# Antibody Fv variants against a putative bacterial acyl carrier protein

The target was a putative acyl carrier protein from bacteria. Its site was a mostly helical surface with adjoining loops, mixing hydrophobic side chains with several acidic ones.

Target sequence: MNAKSQPPVRETILRVLSDVVPNADTQAIKPDISFHDQIELDSIDFLRLMMSLEKELGVTIFDFDYPKLSTLKGCENYLTERATTAA

Starting Fv: VH: QVQLVQSGAEVKKPGSSVKVSCKASGGTDDNYVISWVRQAPGQGLEYLGYIALSKDRTNYNEKFKGRVTITADKSTSTAYMELSSLRSEDTAVYYCARIDLRTIADGYAMDVWGQGTMVTVSS VL: DVVMTQSPLSLPVTLGQPASISCRSSQSVLRSNGDTYLNWFQQRPGQSPRRLIYKMSNRASGVPDRFSGSGSGTDFTLKISRVEAEDVGVYYCMQSLHEPYTFGQGTKLEIK

Predicted starting complex, target first:
Amino acid sequence: MNAKSQPPVRETILRVLSDVVPNADTQAIKPDISFHDQIELDSIDFLRLMMSLEKELGVTIFDFDYPKLSTLKGCENYLTERATTAA
Amino acid sequence: QVQLVQSGAEVKKPGSSVKVSCKASGGTDDNYVISWVRQAPGQGLEYLGYIALSKDRTNYNEKFKGRVTITADKSTSTAYMELSSLRSEDTAVYYCARIDLRTIADGYAMDVWGQGTMVTVSS
Amino acid sequence: DVVMTQSPLSLPVTLGQPASISCRSSQSVLRSNGDTYLNWFQQRPGQSPRRLIYKMSNRASGVPDRFSGSGSGTDFTLKISRVEAEDVGVYYCMQSLHEPYTFGQGTKLEIK
């Protein structure tokens, strides 16, 4: 069905990221480059990002899958799949 | 109010292992990490790493590569720190300390500390 | 690793007088968001450390207002405006921006 009534997953990821890492230039993030290589994000920041995304999207991110979410594209792919299967 | 209660003092021989427990009580959620810090007699503080109990996710100080293992039992809200291949210079008080993830304004500074566990390594 | 250097290592102070402890980091601990990830802990004799100051200048809950923190990206100061007997102990700075987190070597405050 048309997803116009729901924010795109990418927009949610970038908003949550800006909350965890204030002043990160979310418009300059390259989707296929690791967050750690483009912004100041330590291991606790990444943990907070993952936990916040779970809360915002109502999904579970499994511990063993965290490496898949190291990039914006990885986050998009993972969270889009899990958000649509929850419907 | 959260409290961290640690297991009792241990006396160990060189080459053995020690496992220290840290039970969190009094809290209503698990939105924090438990970090581990040690203090040799008359010396300063040294960070070992942390575990996020809700996710069983760890991070370690590379200085202790291969010797420290941090684990958790979420059902009992207990974190464990195991240090292997003990040497006399590992004699120290080992603290667990909470880093609260709910208040991002706190800058990851430990806000609650356990009472400490003395580990003595001697022949 | 970021090296945190405190001075002095021993600080005898007359009761009721001010005290000042310096901490220097080998790298900036200023995050791009403007927050400085420099923290201060107090360890009274025989006790666990307790948090005094977080993010350079914010007093933790329950910490008297005679304690204050200030500084810049690599140079930091903890001040006690009027030292009381209960302030005896060792004071540590800690940076929490660069993993692994690291502490200064401590400053022992004593009443002379």

HC and LC mark the antibody's heavy and light chains, each numbered sequentially rather than by an antibody scheme. Every structure and outcome here was computed, with no assay behind any of them. Each mutant was made from, and compared with, the best design so far.

## 1. HC K55W

HC K55, in CDR-H2, formed a salt bridge with target E54 and a hydrogen bond to the backbone of target I61. In silico, K55W was expected to lower affinity, and it was dropped. The mutant could not be placed reliably, but losing the charge opposite E54 was a plausible cause.

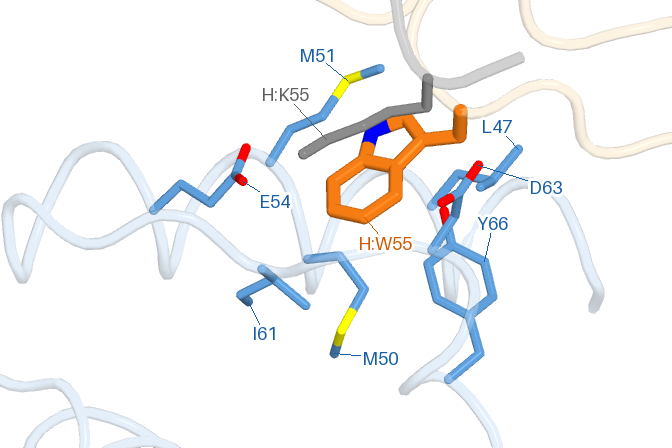
HC K55W, with the old side chain gray, the new one orange, and target L47, M50, M51, E54, I61, D63 and Y66 blue. Here and below, any dashes link polar atoms that lie close in one sampled model; the discussion ignores those that don't recur across predictions.

## 2. LC E99N

LC E99, in CDR-L3, lay against target D42, a like charge, and hydrogen-bonded to both the side chain and backbone of target S43. The predicted effect of E99N on binding was severely detrimental. No dependable binding mode emerged. The shorter amide may have sacrificed bonds to S43 that outweighed any repulsion from D42.

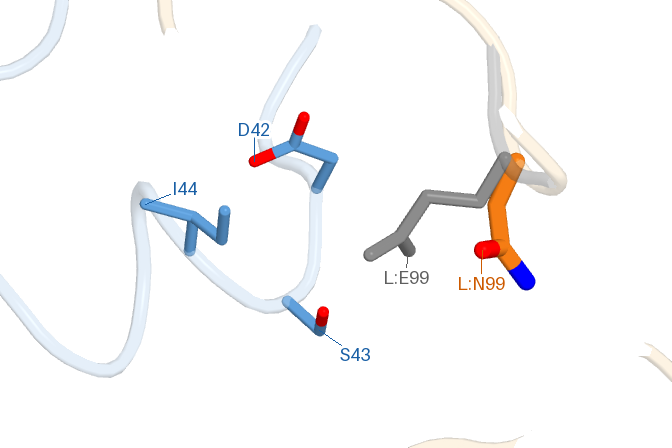
LC E99N overlaid on the earlier design's pose, with target D42, S43 and I44.

## 3. HC Y50K

HC Y50, in CDR-H2, hydrogen-bonded to target S43 and rested on target I44. For the Y50K mutant, the computed strength of binding shrank sharply. Its placement was uncertain, though a flexible, charged lysine probably covered the isoleucine poorly compared with a ring.

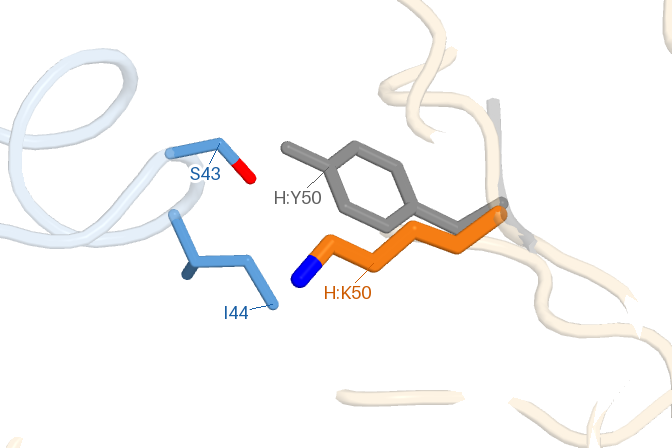
HC Y50K overlaid on the earlier design's pose, with target S43 and I44.

## 4. HC N31Y

HC N31, in CDR-H1, only grazed target M51. In silico, N31Y lowered affinity for the target. The model settled on no clear arrangement, and so faint an original contact did not explain the loss.

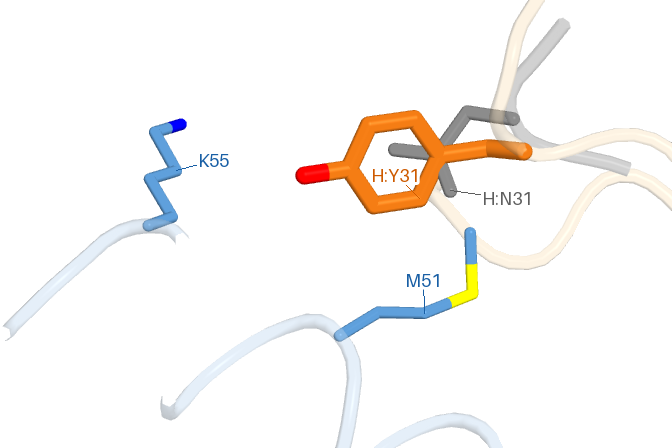
HC N31Y beside target M51 and target K55.

## 5. LC L97R

LC L97, in CDR-L3, made marginal contact with target D42. The modelled effect of L97R on binding was favorable, and the mutant became the best design so far. The arginine formed a salt bridge with target E40. A long, positive side chain likely suited this acidic loop better than a nearly idle leucine.

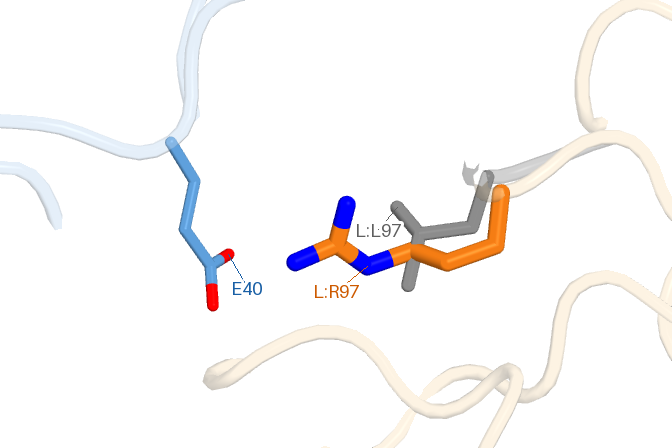
LC L97R with target E40.

## 6. HC Y50T

With LC R97 in place, HC Y50 touched target I44 and hydrogen-bonded to the backbone and side chain of target S43. For Y50T, the predicted strength of binding shrank. Threonine made no consistent contact, although HC N59 picked up a hydrogen bond to S43. The small side chain apparently could not span the gap the ring had filled.

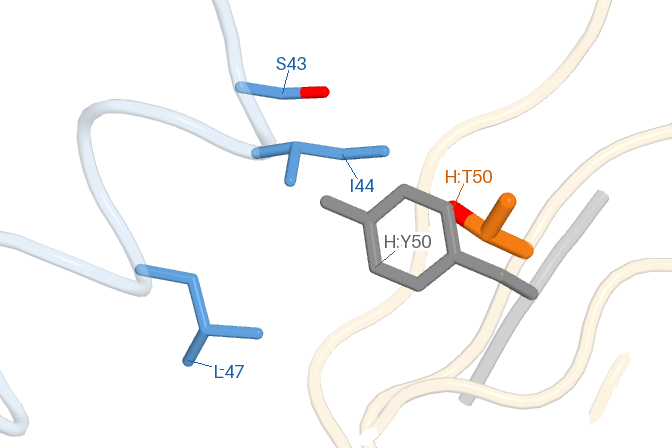
HC Y50T with target S43, I44 and L47.

## 7. HC L101E

HC L101, in CDR-H3, nestled against target L47, R48 and M51, and its backbone hydrogen-bonded to R48. In silico, L101E greatly lowered affinity. No trustworthy complex resulted. Burying a carboxylate among hydrophobic residues probably cost more than the nearby arginine could repay.

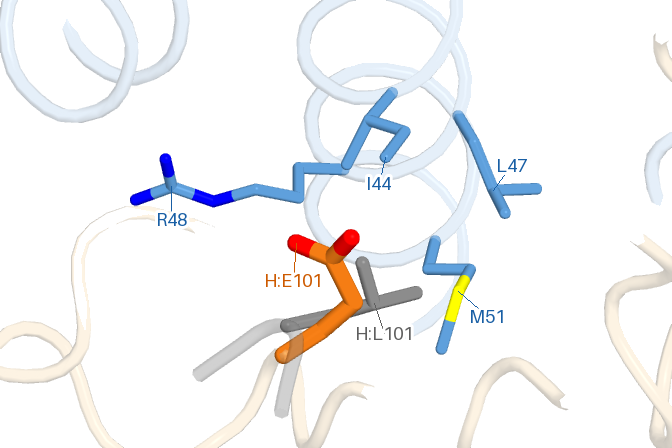
HC L101E among target I44, L47, R48 and M51.

## 8. LC R31F

LC R31, in CDR-L1, made a salt bridge with target D45. The computed effect of R31F on binding was strongly detrimental. The new contacts were unresolved, but phenylalanine presumably offered this acidic patch nothing to replace the charge pair.

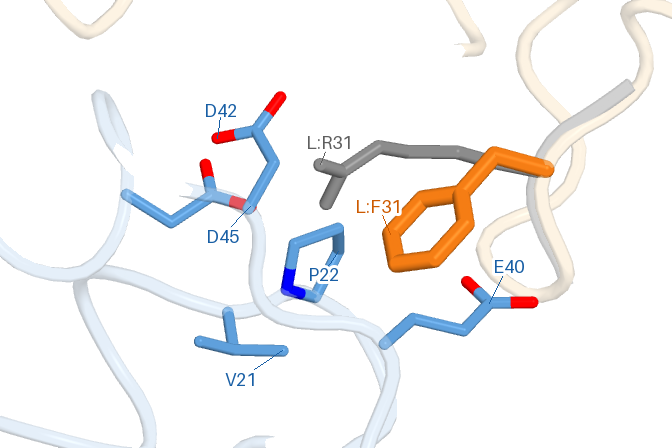
LC R31F overlaid on the earlier design's pose, with target V21, P22, E40, D42 and D45.

## 9. HC K55R

HC K55 still paired with target E54 and bonded to the backbone of target I61. For K55R, the predicted strength of binding persisted at about the same level, and lysine was kept. Arginine preserved the salt bridge and exchanged the I61 bond for contact with target L47. Together with K55W, this suggested that the positive charge mattered most.

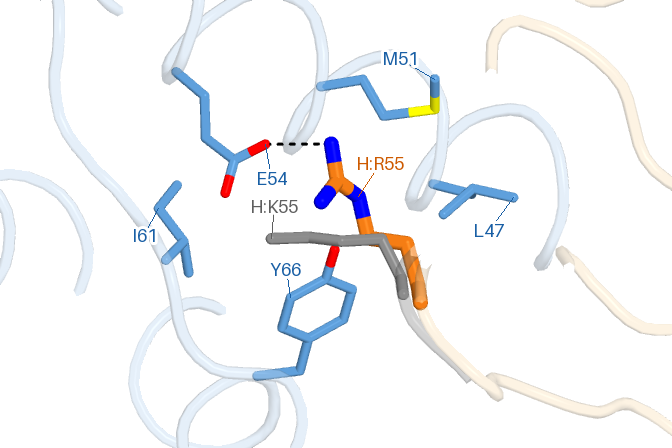
HC K55R with target L47, M51, E54, I61 and Y66.

## 10. LC R31A

This change trimmed LC R31, the partner of target D45, to a methyl group. In silico, R31A reduced affinity drastically, leaving no well-defined complex. Since both a small and a bulky replacement fared badly, the missing arginine seemed a likelier cause than crowding.

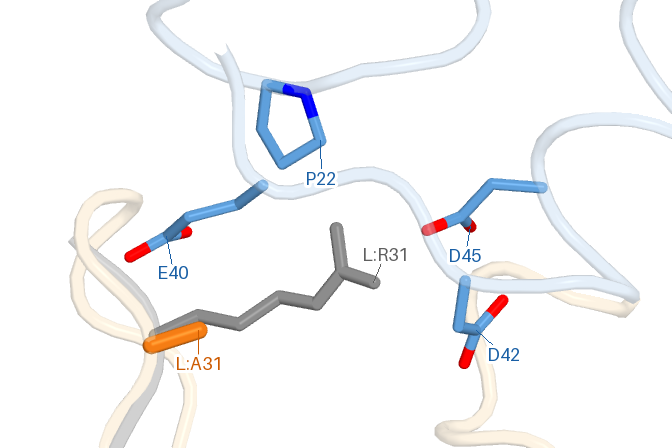
LC R31A overlaid on the earlier design's pose, with target P22, E40, D42 and D45.

## 11. HC T103I

HC T103, in CDR-H3, just brushed target R48. The predicted effect of T103I on binding was detrimental. The new residue's backbone bonded to R48, and HC R57 gained contact with target D63. However, hydrogen bonds from LC S32 to target E40 and from LC E99 to the target S43 backbone disappeared. The Fv may have shifted at the light chain's expense.

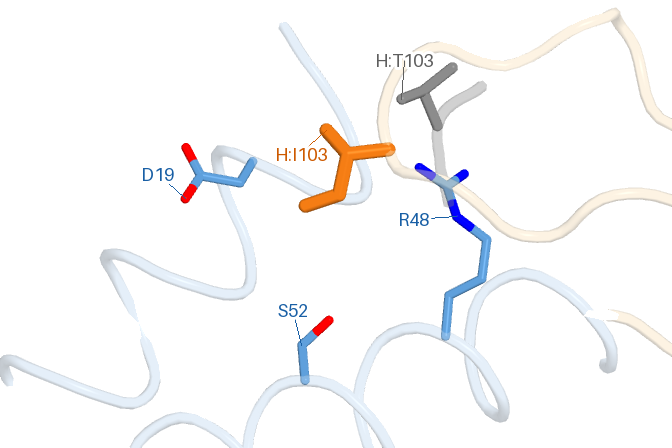
HC T103I with target D19, R48 and S52.

## 12. HC K55R and LC R31H

Both old residues formed salt bridges, HC K55 with target E54 and LC R31 with target D45. For the double mutant, the modelled strength of binding shrank steeply. Neither new side chain could be positioned with confidence. K55R alone had been neutral, which pointed to R31H, probably because histidine is shorter and mostly uncharged.

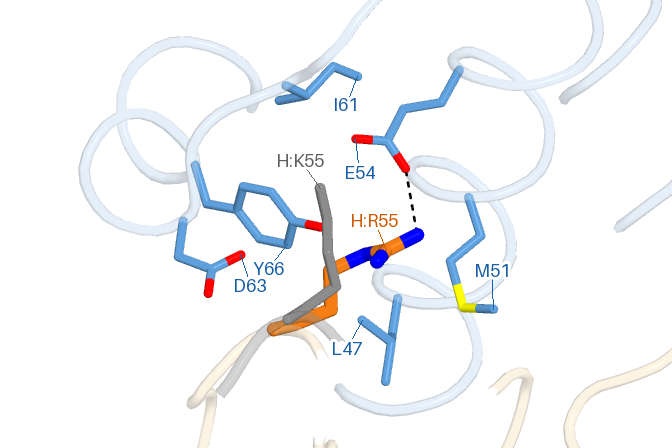
HC K55R with target L47, M51, E54, I61, D63 and Y66.

## 13. HC Y50F

This change removed the hydroxyl from HC Y50, which bonded to target S43 and covered target I44. In silico, Y50F left affinity essentially unaltered, and tyrosine stayed. Phenylalanine lost the hydrogen bonds but kept the I44 contact, while HC R57 came to touch target D63. Set beside Y50K and Y50T, this implied that the ring did most of the work.

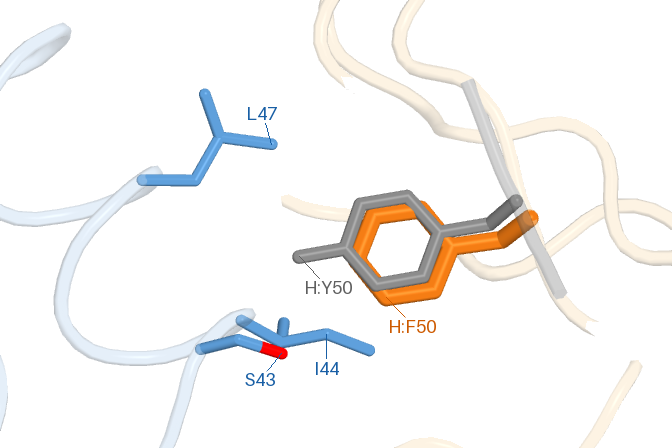
HC Y50F with target S43, I44 and L47.

## 14. HC D56S and HC R57F

In CDR-H2, HC D56 scarcely reached target D63, and HC R57 leaned on target Y66. The computed effect of the pair on binding was favorable, and both changes were carried forward. HC S56 remained peripheral, whereas HC F57 contacted target S43, L47 and Y66, and HC Y50 gained a bond to the target I44 backbone. Broader aromatic packing may have helped, as may removing an acid near D63, but neither change was tested alone.

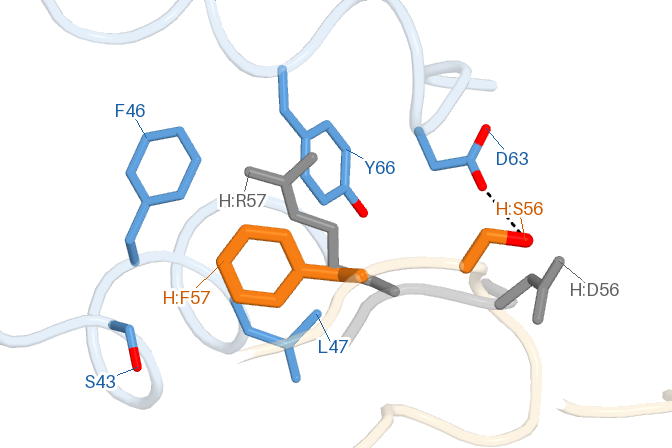
HC R57F and HC D56S with target S43, F46, L47, D63 and Y66.

## 15. HC L101V

HC L101 now sat against target L47 and R48. For L101V, the predicted strength of binding grew, making it the best design so far. Valine contacted target I44 and R48 and made a backbone hydrogen bond to R48, while HC I99 also reached I44. A smaller side chain that stayed hydrophobic, unlike glutamate, perhaps let CDR-H3 settle closer.

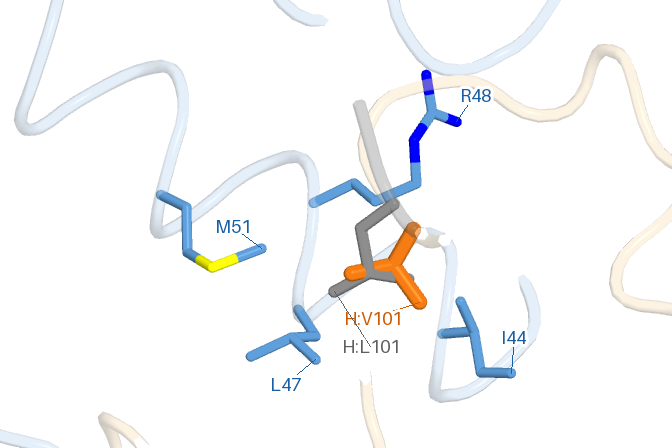
HC L101V among target I44, L47, R48 and M51.

## 16. HC Y108R

HC Y108, in CDR-H3, lay across target I44 and R48 and hydrogen-bonded to target D45 and R48. In silico, Y108R lowered affinity. The arginine kept contact with I44 and formed salt bridges with target D42 and D45, but came close to the positive R48. HC I99 lost its packing against I44, as did HC V101 against R48. Repulsion and looser packing likely outweighed the new charge pairs.

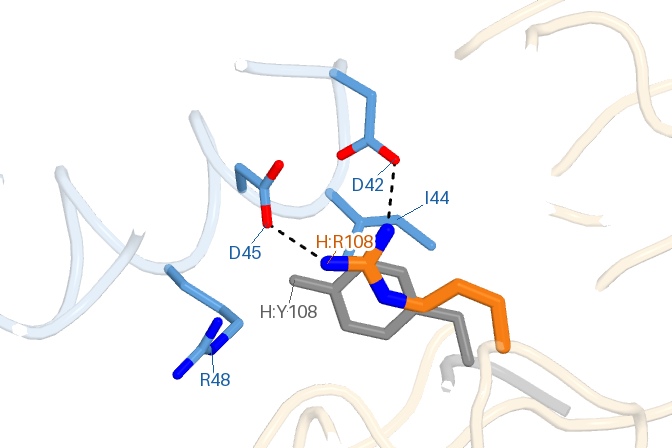
HC Y108R with target D42, I44, D45 and R48.

## 17. LC E99K

LC E99 still held target S43 by its backbone and side chain, right beside target D42. The predicted effect of E99K on binding was highly detrimental. Lysine kept only a side-chain bond to S43 and did not pair with D42. HC N59 lost touch with S43, though HC K55 gained contact with target D63. As with E99N, glutamate's fit around the serine seemed to matter more than the neighboring charge.

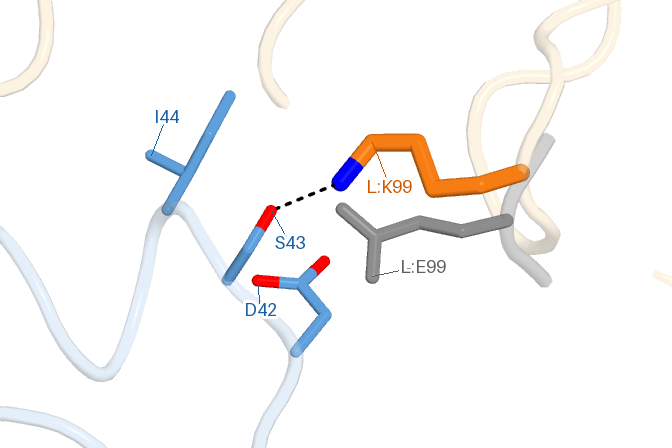
LC E99K with target D42, S43 and I44.

## 18. HC N59Q and LC Y101L

HC N59, in CDR-H2, touched target S43, and LC Y101, in CDR-L3, touched target I44. For this mutant, the computed strength of binding shrank, and neither change was kept. Glutamine still reached S43, but leucine had no stable contact. LC R31 also lost a salt bridge with target D42 while gaining packing against target E40. Losing the ring beside I44 was a plausible cause, although the changes were not separated.

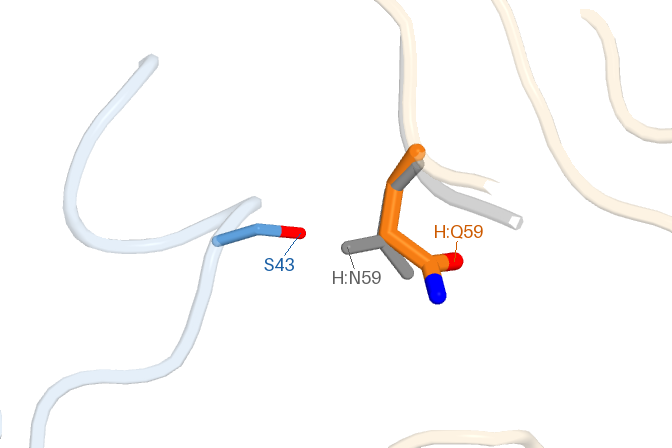
HC N59Q with target S43.

## What this target wants from a binder

The best design overall was mutant 15, carrying LC L97R and HC D56S, R57F and L101V. It was predicted to bind far better than the start, with a confidently modelled interface.

Final Fv: VH: QVQLVQSGAEVKKPGSSVKVSCKASGGTDDNYVISWVRQAPGQGLEYLGYIALSKSFTNYNEKFKGRVTITADKSTSTAYMELSSLRSEDTAVYYCARIDVRTIADGYAMDVWGQGTMVTVSS VL: DVVMTQSPLSLPVTLGQPASISCRSSQSVLRSNGDTYLNWFQQRPGQSPRRLIYKMSNRASGVPDRFSGSGSGTDFTLKISRVEAEDVGVYYCMQSRHEPYTFGQGTKLEIK

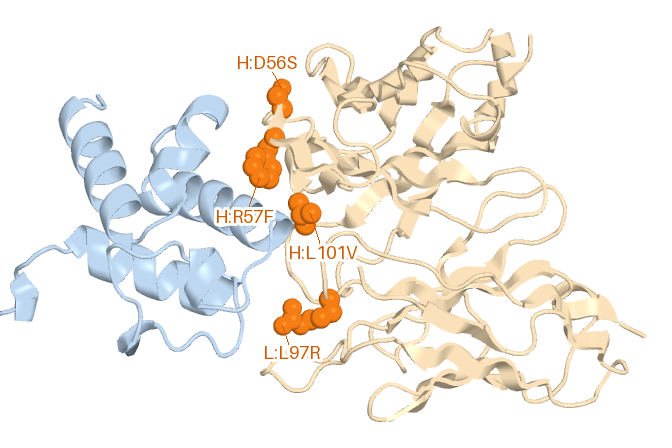
The whole final complex, with the target pale blue, the binder pale orange and side chains that differ from the start as orange spheres.

The predictions favored hydrophobic cover over target I44 and L47. That meant an aromatic ring at HC 50, tyrosine at HC 108 and a compact valine at HC 101. Phenylalanine at HC 57, alongside HC S56, and tyrosine at LC 101 fitted the same picture, though their evidence came from paired changes.

Around that center, the models preferred positive side chains facing the target's acids: arginine at LC 31 for D45 and D42, arginine at LC 97 for E40, and lysine or arginine at HC 55 for E54. Charge matching alone was a poor guide at LC 99, where the preferred residue was a glutamate gripping target S43 despite the adjacent D42.

The predictions argued against replacing LC R31 or LC E99, putting charges into the packing positions HC 50, 101 and 108, and adding hydrophobic bulk at HC 31, 55 or 103.